# Side-chain replacements in an antibody Fv against muconolactone Delta-isomerase

The target is muconolactone Delta-isomerase from Actinomycetes, an enzyme of aromatic compound breakdown. Its site is largely helical, with a few loop residues, and mixes charged and nonpolar side chains.

Target sequence: MEFLVRTENLLPPETSDETRERLRAAERERAQQLRAAGTLKRLWRVPGRNATVGLYEAEDPAVLHEALTSLPMWKWMDVRVEALATHPQER

Starting Fv: VH: QVELVQSGAEVKKPGESLKISCKGSGFTFAIGQIGWVRQAPGKGLEWMGIIGVALDQARYSPSFQGQVTISADKSISTAYLQWSSLKASDTAMYYCATFDWYTQSLQYWGQGTLVTVSS VL: DIALTQPASVSGSPGQSITISCTGTSSDTGVLDYASWYQQHPGKAPKLMIYDVSERPSGVSNRFSGSKSGNTASLTISGLQAEDEADYYCSSSELDEGATVFGGGTKLTVL

Folding the sequences together gives this model.
Amino acid sequence: MEFLVRTENLLPPETSDETRERLRAAERERAQQLRAAGTLKRLWRVPGRNATVGLYEAEDPAVLHEALTSLPMWKWMDVRVEALATHPQER
Amino acid sequence: QVELVQSGAEVKKPGESLKISCKGSGFTFAIGQIGWVRQAPGKGLEWMGIIGVALDQARYSPSFQGQVTISADKSISTAYLQWSSLKASDTAMYYCATFDWYTQSLQYWGQGTLVTVSS
Amino acid sequence: DIALTQPASVSGSPGQSITISCTGTSSDTGVLDYASWYQQHPGKAPKLMIYDVSERPSGVSNRFSGSKSGNTASLTISGLQAEDEADYYCSSSELDEGATVFGGGTKLTVL
Repeated sequence: MEFLVRTENLLPPETSDETRERLRAAERERAQQLRAAGTLKRLWRVPGRNATVGLYEAEDPAVLHEALTSLPMWKWMDVRVEALATHPQER
Repeated sequence: QVELVQSGAEVKKPGESLKISCKGSGFTFAIGQIGWVRQAPGKGLEWMGIIGVALDQARYSPSFQGQVTISADKSISTAYLQWSSLKASDTAMYYCATFDWYTQSLQYWGQGTLVTVSS
Repeated sequence: DIALTQPASVSGSPGQSITISCTGTSSDTGVLDYASWYQQHPGKAPKLMIYDVSERPSGVSNRFSGSKSGNTASLTISGLQAEDEADYYCSSSELDEGATVFGGGTKLTVL
């Protein structure tokens, strides 16, 4: 199944530059692992917001939840998920 | 339920090779991260290294770099710890554990594999 | 080069509170930003008790609490019980690599 995942980053603005860069590096590394697994297919930045849109593929919502909660930034993420089905015109 | 089941105890001689296993269930192994921890008899815990299953990339503690090989086979949900030539000082309990990025911790642990290396 | 120092042992009586310390050898204040604590009973695998300095996993009693001041993390056990008698390890992990360092461990005896 494919999922459209909308994420807003709520990392406190008082977070030090050092901690912010460590979290970004950890997030990139984890995202690379999820890409290698085929779980994370594509990411977009939302212009004007500290937000991303991601296209994910997982067997079911529980596997998707495992992937999302494994992100280093999870505790500061506001996440919204839309499950997608194949449109008949894409067959 | 997340579970890690390790292979049975081993009795070996110095110079022999060994590969011990850690089979995972109850979580998505293909996106999992498996760490290995050594505990010599009567001693504390020592982190040996970790493997990210999806990238098949292992990282090692400086103390264990070049001493062991960590690998995984996602087709059977199993991680491995391997020696090419055992030493008596390798006598220890070896644990596998899942690393959780959210907690930054080793959350679920296997039961341990006792390795005894003696002449 | 990073090492974590714990006392070799601590003791307390049932109902008391005790504290176990964990001090990094580096003056870098970031060493324990993501400190964790593990409990290990004899013959058993370690169990995660505290993560991210002060957070408890589901199923861990609120008698266990964690804190940090400078380069020292602390585990406090209140209302000490006989089953708390175990070895306790602190650890530090790097955010971007999953690398972990353990302290030497502290044996808790309940008298």

Binder residues are labelled heavy or light and numbered sequentially along each chain. Each variant is compared with the parent sequence, the best design at that point. All structures and binding effects come from computational prediction, and none is measured.

## Heavy D100N

No effect on affinity is expected from heavy D100N. Neither aspartate nor asparagine keeps a stable target contact at this CDR-H3 position, so the charge appears dispensable. The parent sequence is retained.

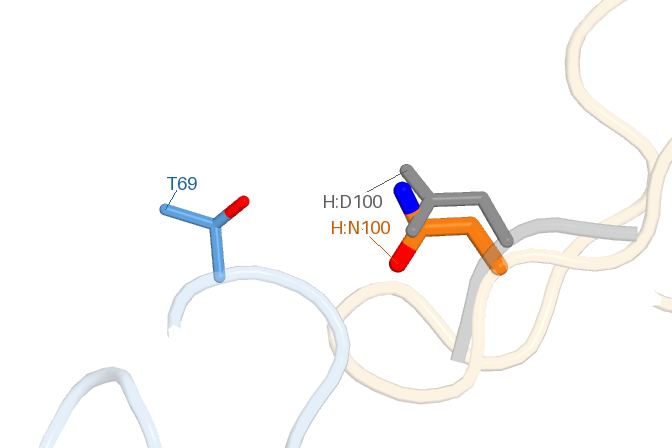
Heavy D100N with target T69; close-ups show the old side chain in gray, the new in orange and target residues in blue. Dashes in these pictures mark polar contacts in a single prediction; a bond that most other predictions lack is treated as absent in the text.

## Heavy F27Y

On this prediction, heavy F27Y would leave binding about the same. Both rings only graze target E66 from CDR-H1, and the added hydroxyl finds no partner on the target. The replacement is not kept.

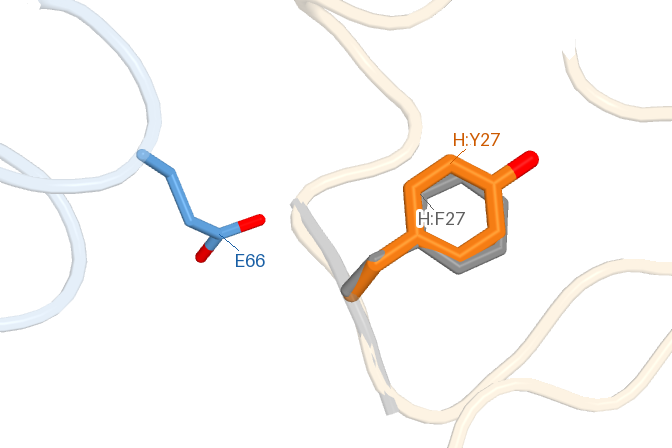
Heavy F27Y with target E66.

## Heavy W101Y

Following heavy W101Y, the Fv is predicted to bind about as tightly as the parent sequence. The CDR-H3 tryptophan lies against target A26, R30, S70 and P72. Tyrosine keeps target R30 and P72 and adds a hydrogen bond to target Q33, which may offset its smaller surface. Tryptophan stays.

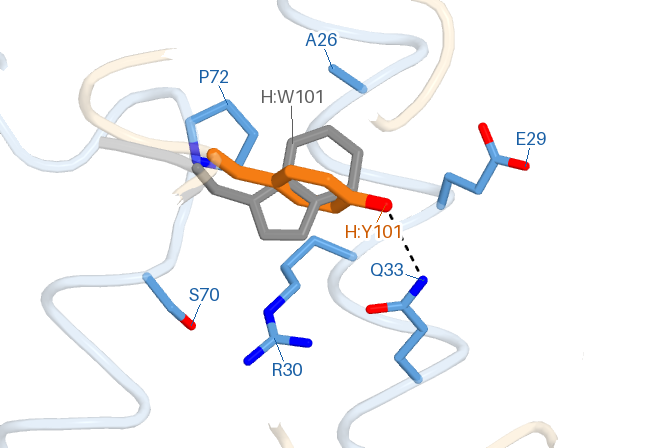
Heavy W101Y with target A26, E29, R30, Q33, S70 and P72.

## Heavy Y102F

Computed ranking places heavy Y102F below the parent sequence. The CDR-H3 tyrosine rests against target W74 and K75, whereas the phenylalanine variant cannot be placed reliably. The hydroxyl may therefore matter, although the contacts do not show how. Tyrosine is retained.

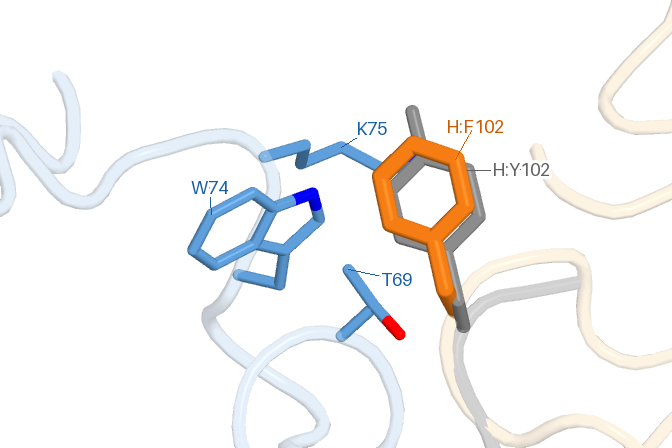
Heavy Y102F with target T69, W74 and K75.

## Light D96Y

The light D96Y variant is expected to bind much as the parent sequence does. Aspartate in CDR-L3 contacts target A25 and A26, while tyrosine meets only the latter. The larger side chain brings no evident advantage and is not adopted.

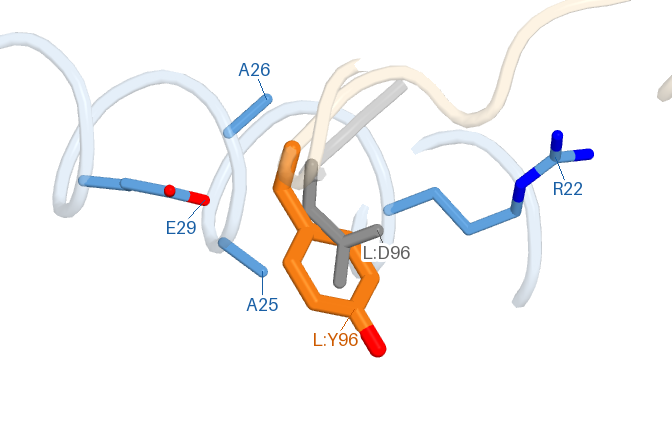
Light D96Y with target R22, A25, A26 and E29.

## Heavy Q33S

The predicted effect of heavy Q33S on affinity is strongly beneficial. The CDR-H1 glutamine brushes target R30 and Q33, and serine brushes only the latter. The gains arise in CDR-H3: heavy W101 now packs against target Q33 and hydrogen-bonds to it, and heavy Y102 reaches target S70. A shorter side chain plausibly gives that loop room to settle. This variant becomes the parent sequence.

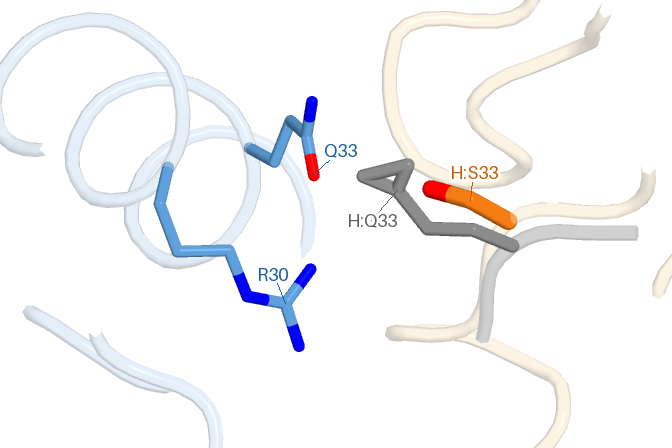
Heavy Q33S with target R30 and Q33.

## Heavy G52L

On this prediction, heavy G52L would make binding much stronger. Glycine in CDR-H2 has no persistent target contact, and leucine makes only slight contact with target E29 and Q33. Meanwhile, heavy A54 loses target A36, and heavy W101 loses its hydrogen bond to target Q33. These contacts do not explain the gain; leucine may fill space or restrain the loop. It joins heavy Q33S in the parent sequence.

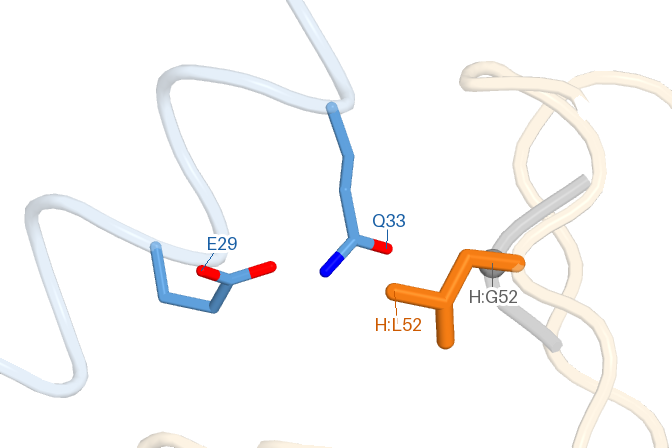
Heavy G52L with target E29 and Q33.

## Heavy F27K

Following heavy F27K, the Fv is predicted to bind less tightly. Where phenylalanine skims target E66, lysine packs against target E59 and V63 and forms salt bridges with target E59 and D60. However, neighbouring heavy T28 exchanges both hydrogen bonds to target E66 for simple packing, a loss that may outweigh the new charge pairs. Phenylalanine stays.

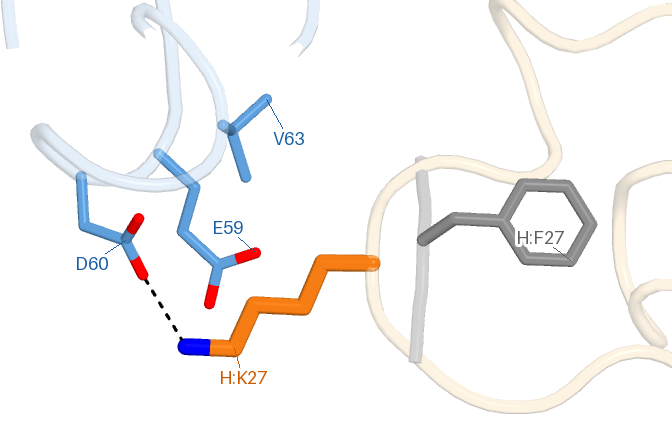
Heavy F27K with target E59, D60 and V63, the old binder superimposed on the new pose.

## Heavy Y102V

The prediction ranks heavy Y102V below the parent sequence. Tyrosine here contacts target S70, W74 and K75, and its backbone hydrogen-bonds to that of target S70. Valine keeps only the packing on that serine, presumably lacking the reach for the others. Heavy A54 also loses target A37, and the salt bridge to target R22 passes from light D33 to light D28. The parent sequence stands.

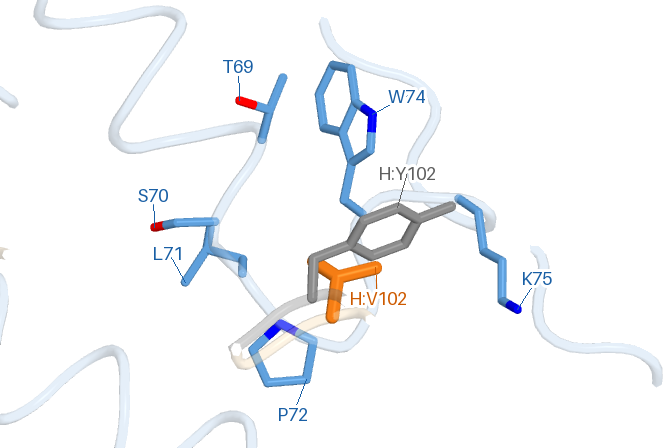
Heavy Y102V with target T69, S70, L71, P72, W74 and K75.

## Heavy L55K

The heavy L55K variant is expected to bind more avidly than the parent sequence. Leucine in CDR-H2 simply leans on target Q33. Lysine preserves that contact and adds a salt bridge to target E29 and a hydrogen bond to target Q32. Its long aliphatic stem and charged tip seem well matched to this polar helix face. The replacement is carried forward.

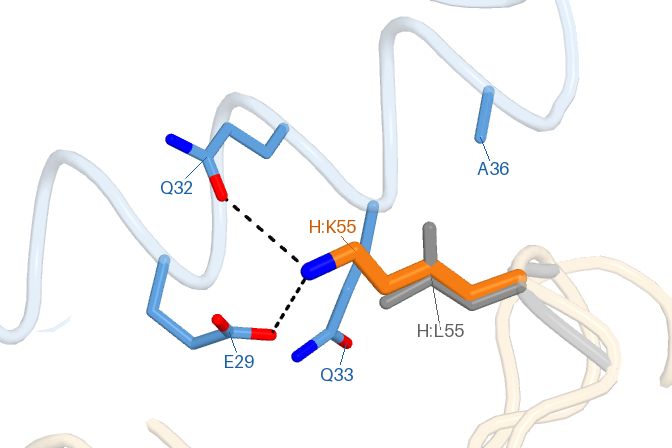
Heavy L55K with target E29, Q32, Q33 and A36.

## Heavy I31Q

The predicted effect of heavy I31Q on affinity is strongly detrimental. Isoleucine in CDR-H1 sits against target L34 and A67 and makes a backbone hydrogen bond with target R30. The glutamine variant has no dependable modelled arrangement, so its contacts are unknown, but a polar amide probably suits this nonpolar patch poorly. Isoleucine is retained.

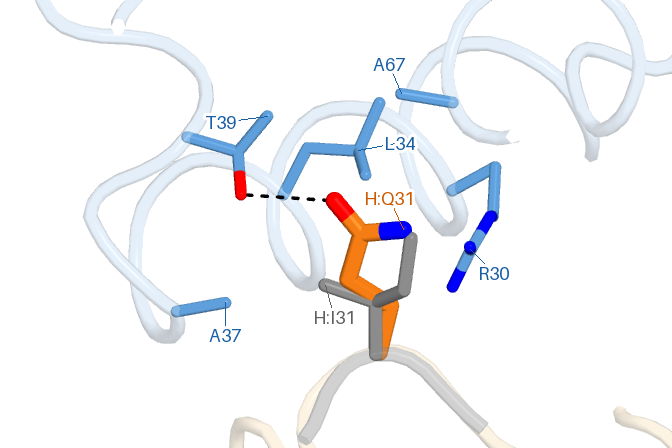
Heavy I31Q with target R30, L34, A37, T39 and A67.

## Heavy S33D

On this prediction, heavy S33D would make binding weaker. Serine has only marginal contact with target R30 and Q33, whereas aspartate forms a salt bridge with target R30. That pairing may not repay the cost of stripping water from a carboxylate. Serine, favored over both glutamine and aspartate, remains.

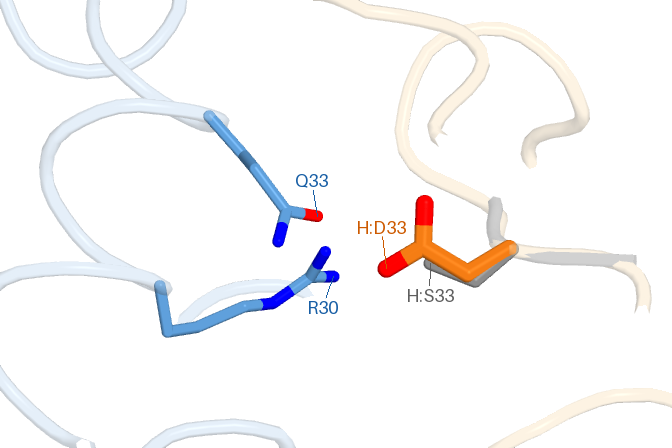
Heavy S33D with target R30 and Q33.

## Heavy W101S

Following heavy W101S, the Fv is predicted to bind far less tightly. Tryptophan spans target E29, R30, Q33 and P72, while serine retains only target R30 and P72. Light D96 also loses target A25. A new hydrogen bond from heavy S33 to target Q33 and contact between heavy Y102 and target L71 do not compensate. Since tyrosine is tolerated in the starting design, a broad aromatic surface seems to be what matters. Tryptophan is kept.

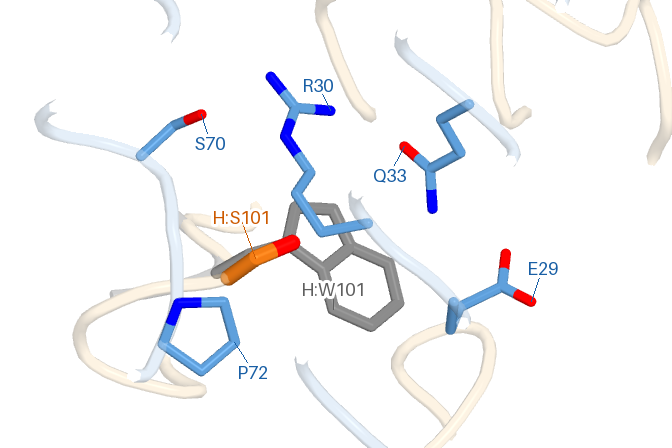
Heavy W101S with target E29, R30, Q33, S70 and P72.

## Heavy L52N

Computed ranking puts heavy L52N below the parent sequence. Asparagine packs against target Q33 and hydrogen-bonds to it, where leucine only grazes target E29 and Q33. Heavy A54 shifts from target Q33 to target A36, heavy Y102 gains target L71, and heavy R59 loses its salt bridge with target E29. Leucine's advantage over both glycine and asparagine suggests that nonpolar bulk suits this position, and it stays.

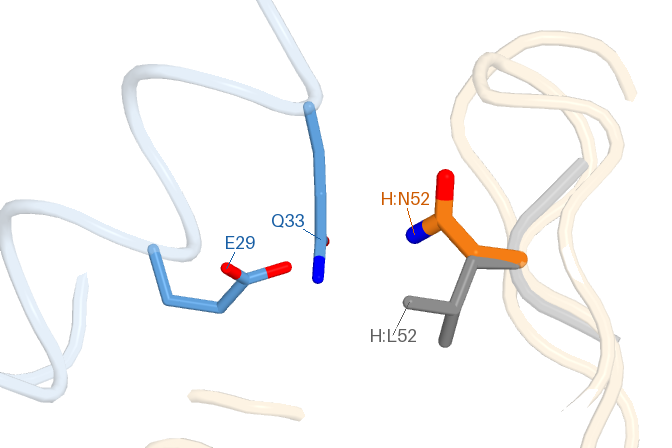
Heavy L52N with target E29 and Q33.

## Heavy A54F

The heavy A54F variant is expected to bind far less avidly than the parent sequence. Alanine in CDR-H2 fits against target Q33 and A37. Phenylalanine adds target A36, and heavy Y102 gains target L71, but heavy K55 loses both its salt bridge with target E29 and its packing against target Q33. The ring probably displaces its neighbour from the helix. Alanine is retained.

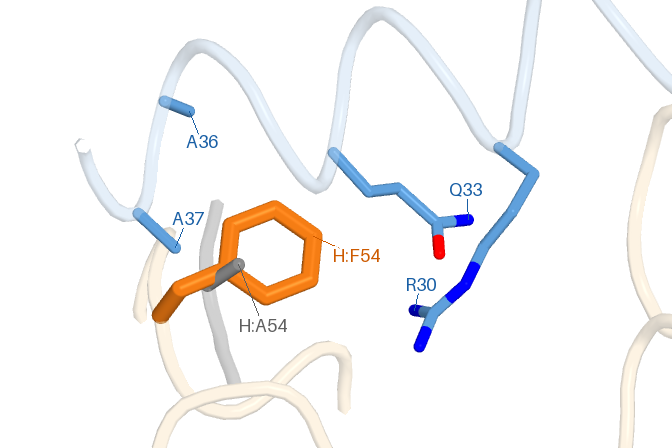
Heavy A54F with target R30, Q33, A36 and A37.

## Heavy A30T

No appreciable effect on affinity is expected from heavy A30T. Either CDR-H1 side chain only just reaches target A37, suggesting a peripheral position. Light L95 gains contact with target A26 without evident benefit, and the parent sequence is unchanged.

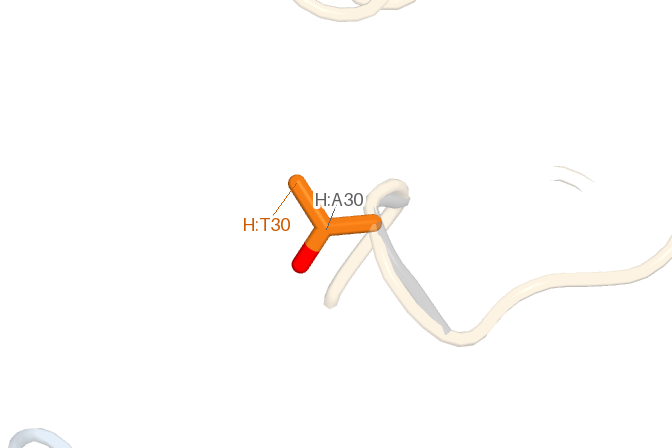
Heavy A30T, with no target residue near enough to be drawn.

## Heavy Q33S + G52L + L55K

The best design overall carries heavy Q33S + G52L + L55K. It ranks far above the starting Fv, and its interface is predicted with confidence.

Final Fv: VH: QVELVQSGAEVKKPGESLKISCKGSGFTFAIGSIGWVRQAPGKGLEWMGIILVAKDQARYSPSFQGQVTISADKSISTAYLQWSSLKASDTAMYYCATFDWYTQSLQYWGQGTLVTVSS VL: DIALTQPASVSGSPGQSITISCTGTSSDTGVLDYASWYQQHPGKAPKLMIYDVSERPSGVSNRFSGSKSGNTASLTISGLQAEDEADYYCSSSELDEGATVFGGGTKLTVL

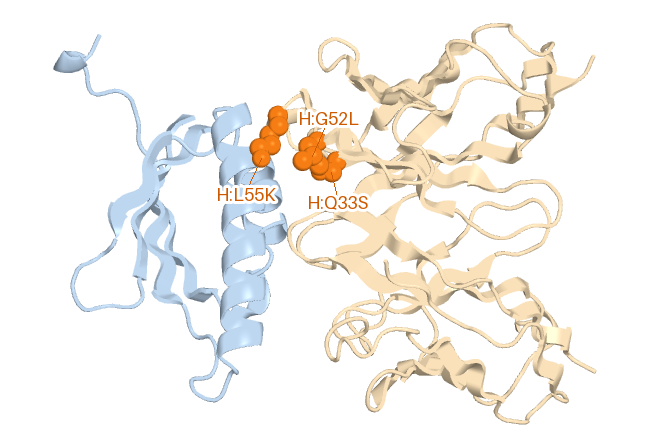
The whole final complex, with the target in pale blue, the binder in pale orange and the side chains of heavy Q33S + G52L + L55K as orange spheres.

The predictions favor an interface built on nonpolar and aromatic packing: isoleucine at heavy 31 against target L34 and A67, a large aromatic at heavy 101 over target R30 and P72, and tyrosine at heavy 102 along target S70, P72, W74 and K75. They also favor a small neutral residue at heavy 33 and leucine at heavy 52, although both make little direct contact, and a compact side chain at heavy 54.

Around this core, the favored design pairs heavy K55 and R59 with target E29 and keeps the hydrogen bonds from heavy T28 to target E66. Light D33 and D52 pair with target R22 and K75, respectively, and light L95 rests against target R22 and L23, though no variant tests these three light positions.

The predictions disfavor a polar amide at heavy 31 or 52, glutamine or aspartate at heavy 33, a bulky ring at heavy 54, lysine at heavy 27, a small residue at heavy 101 and any trimming of heavy Y102. An added salt bridge or hydrogen bond is not enough by itself, particularly when neighbouring residues lose theirs.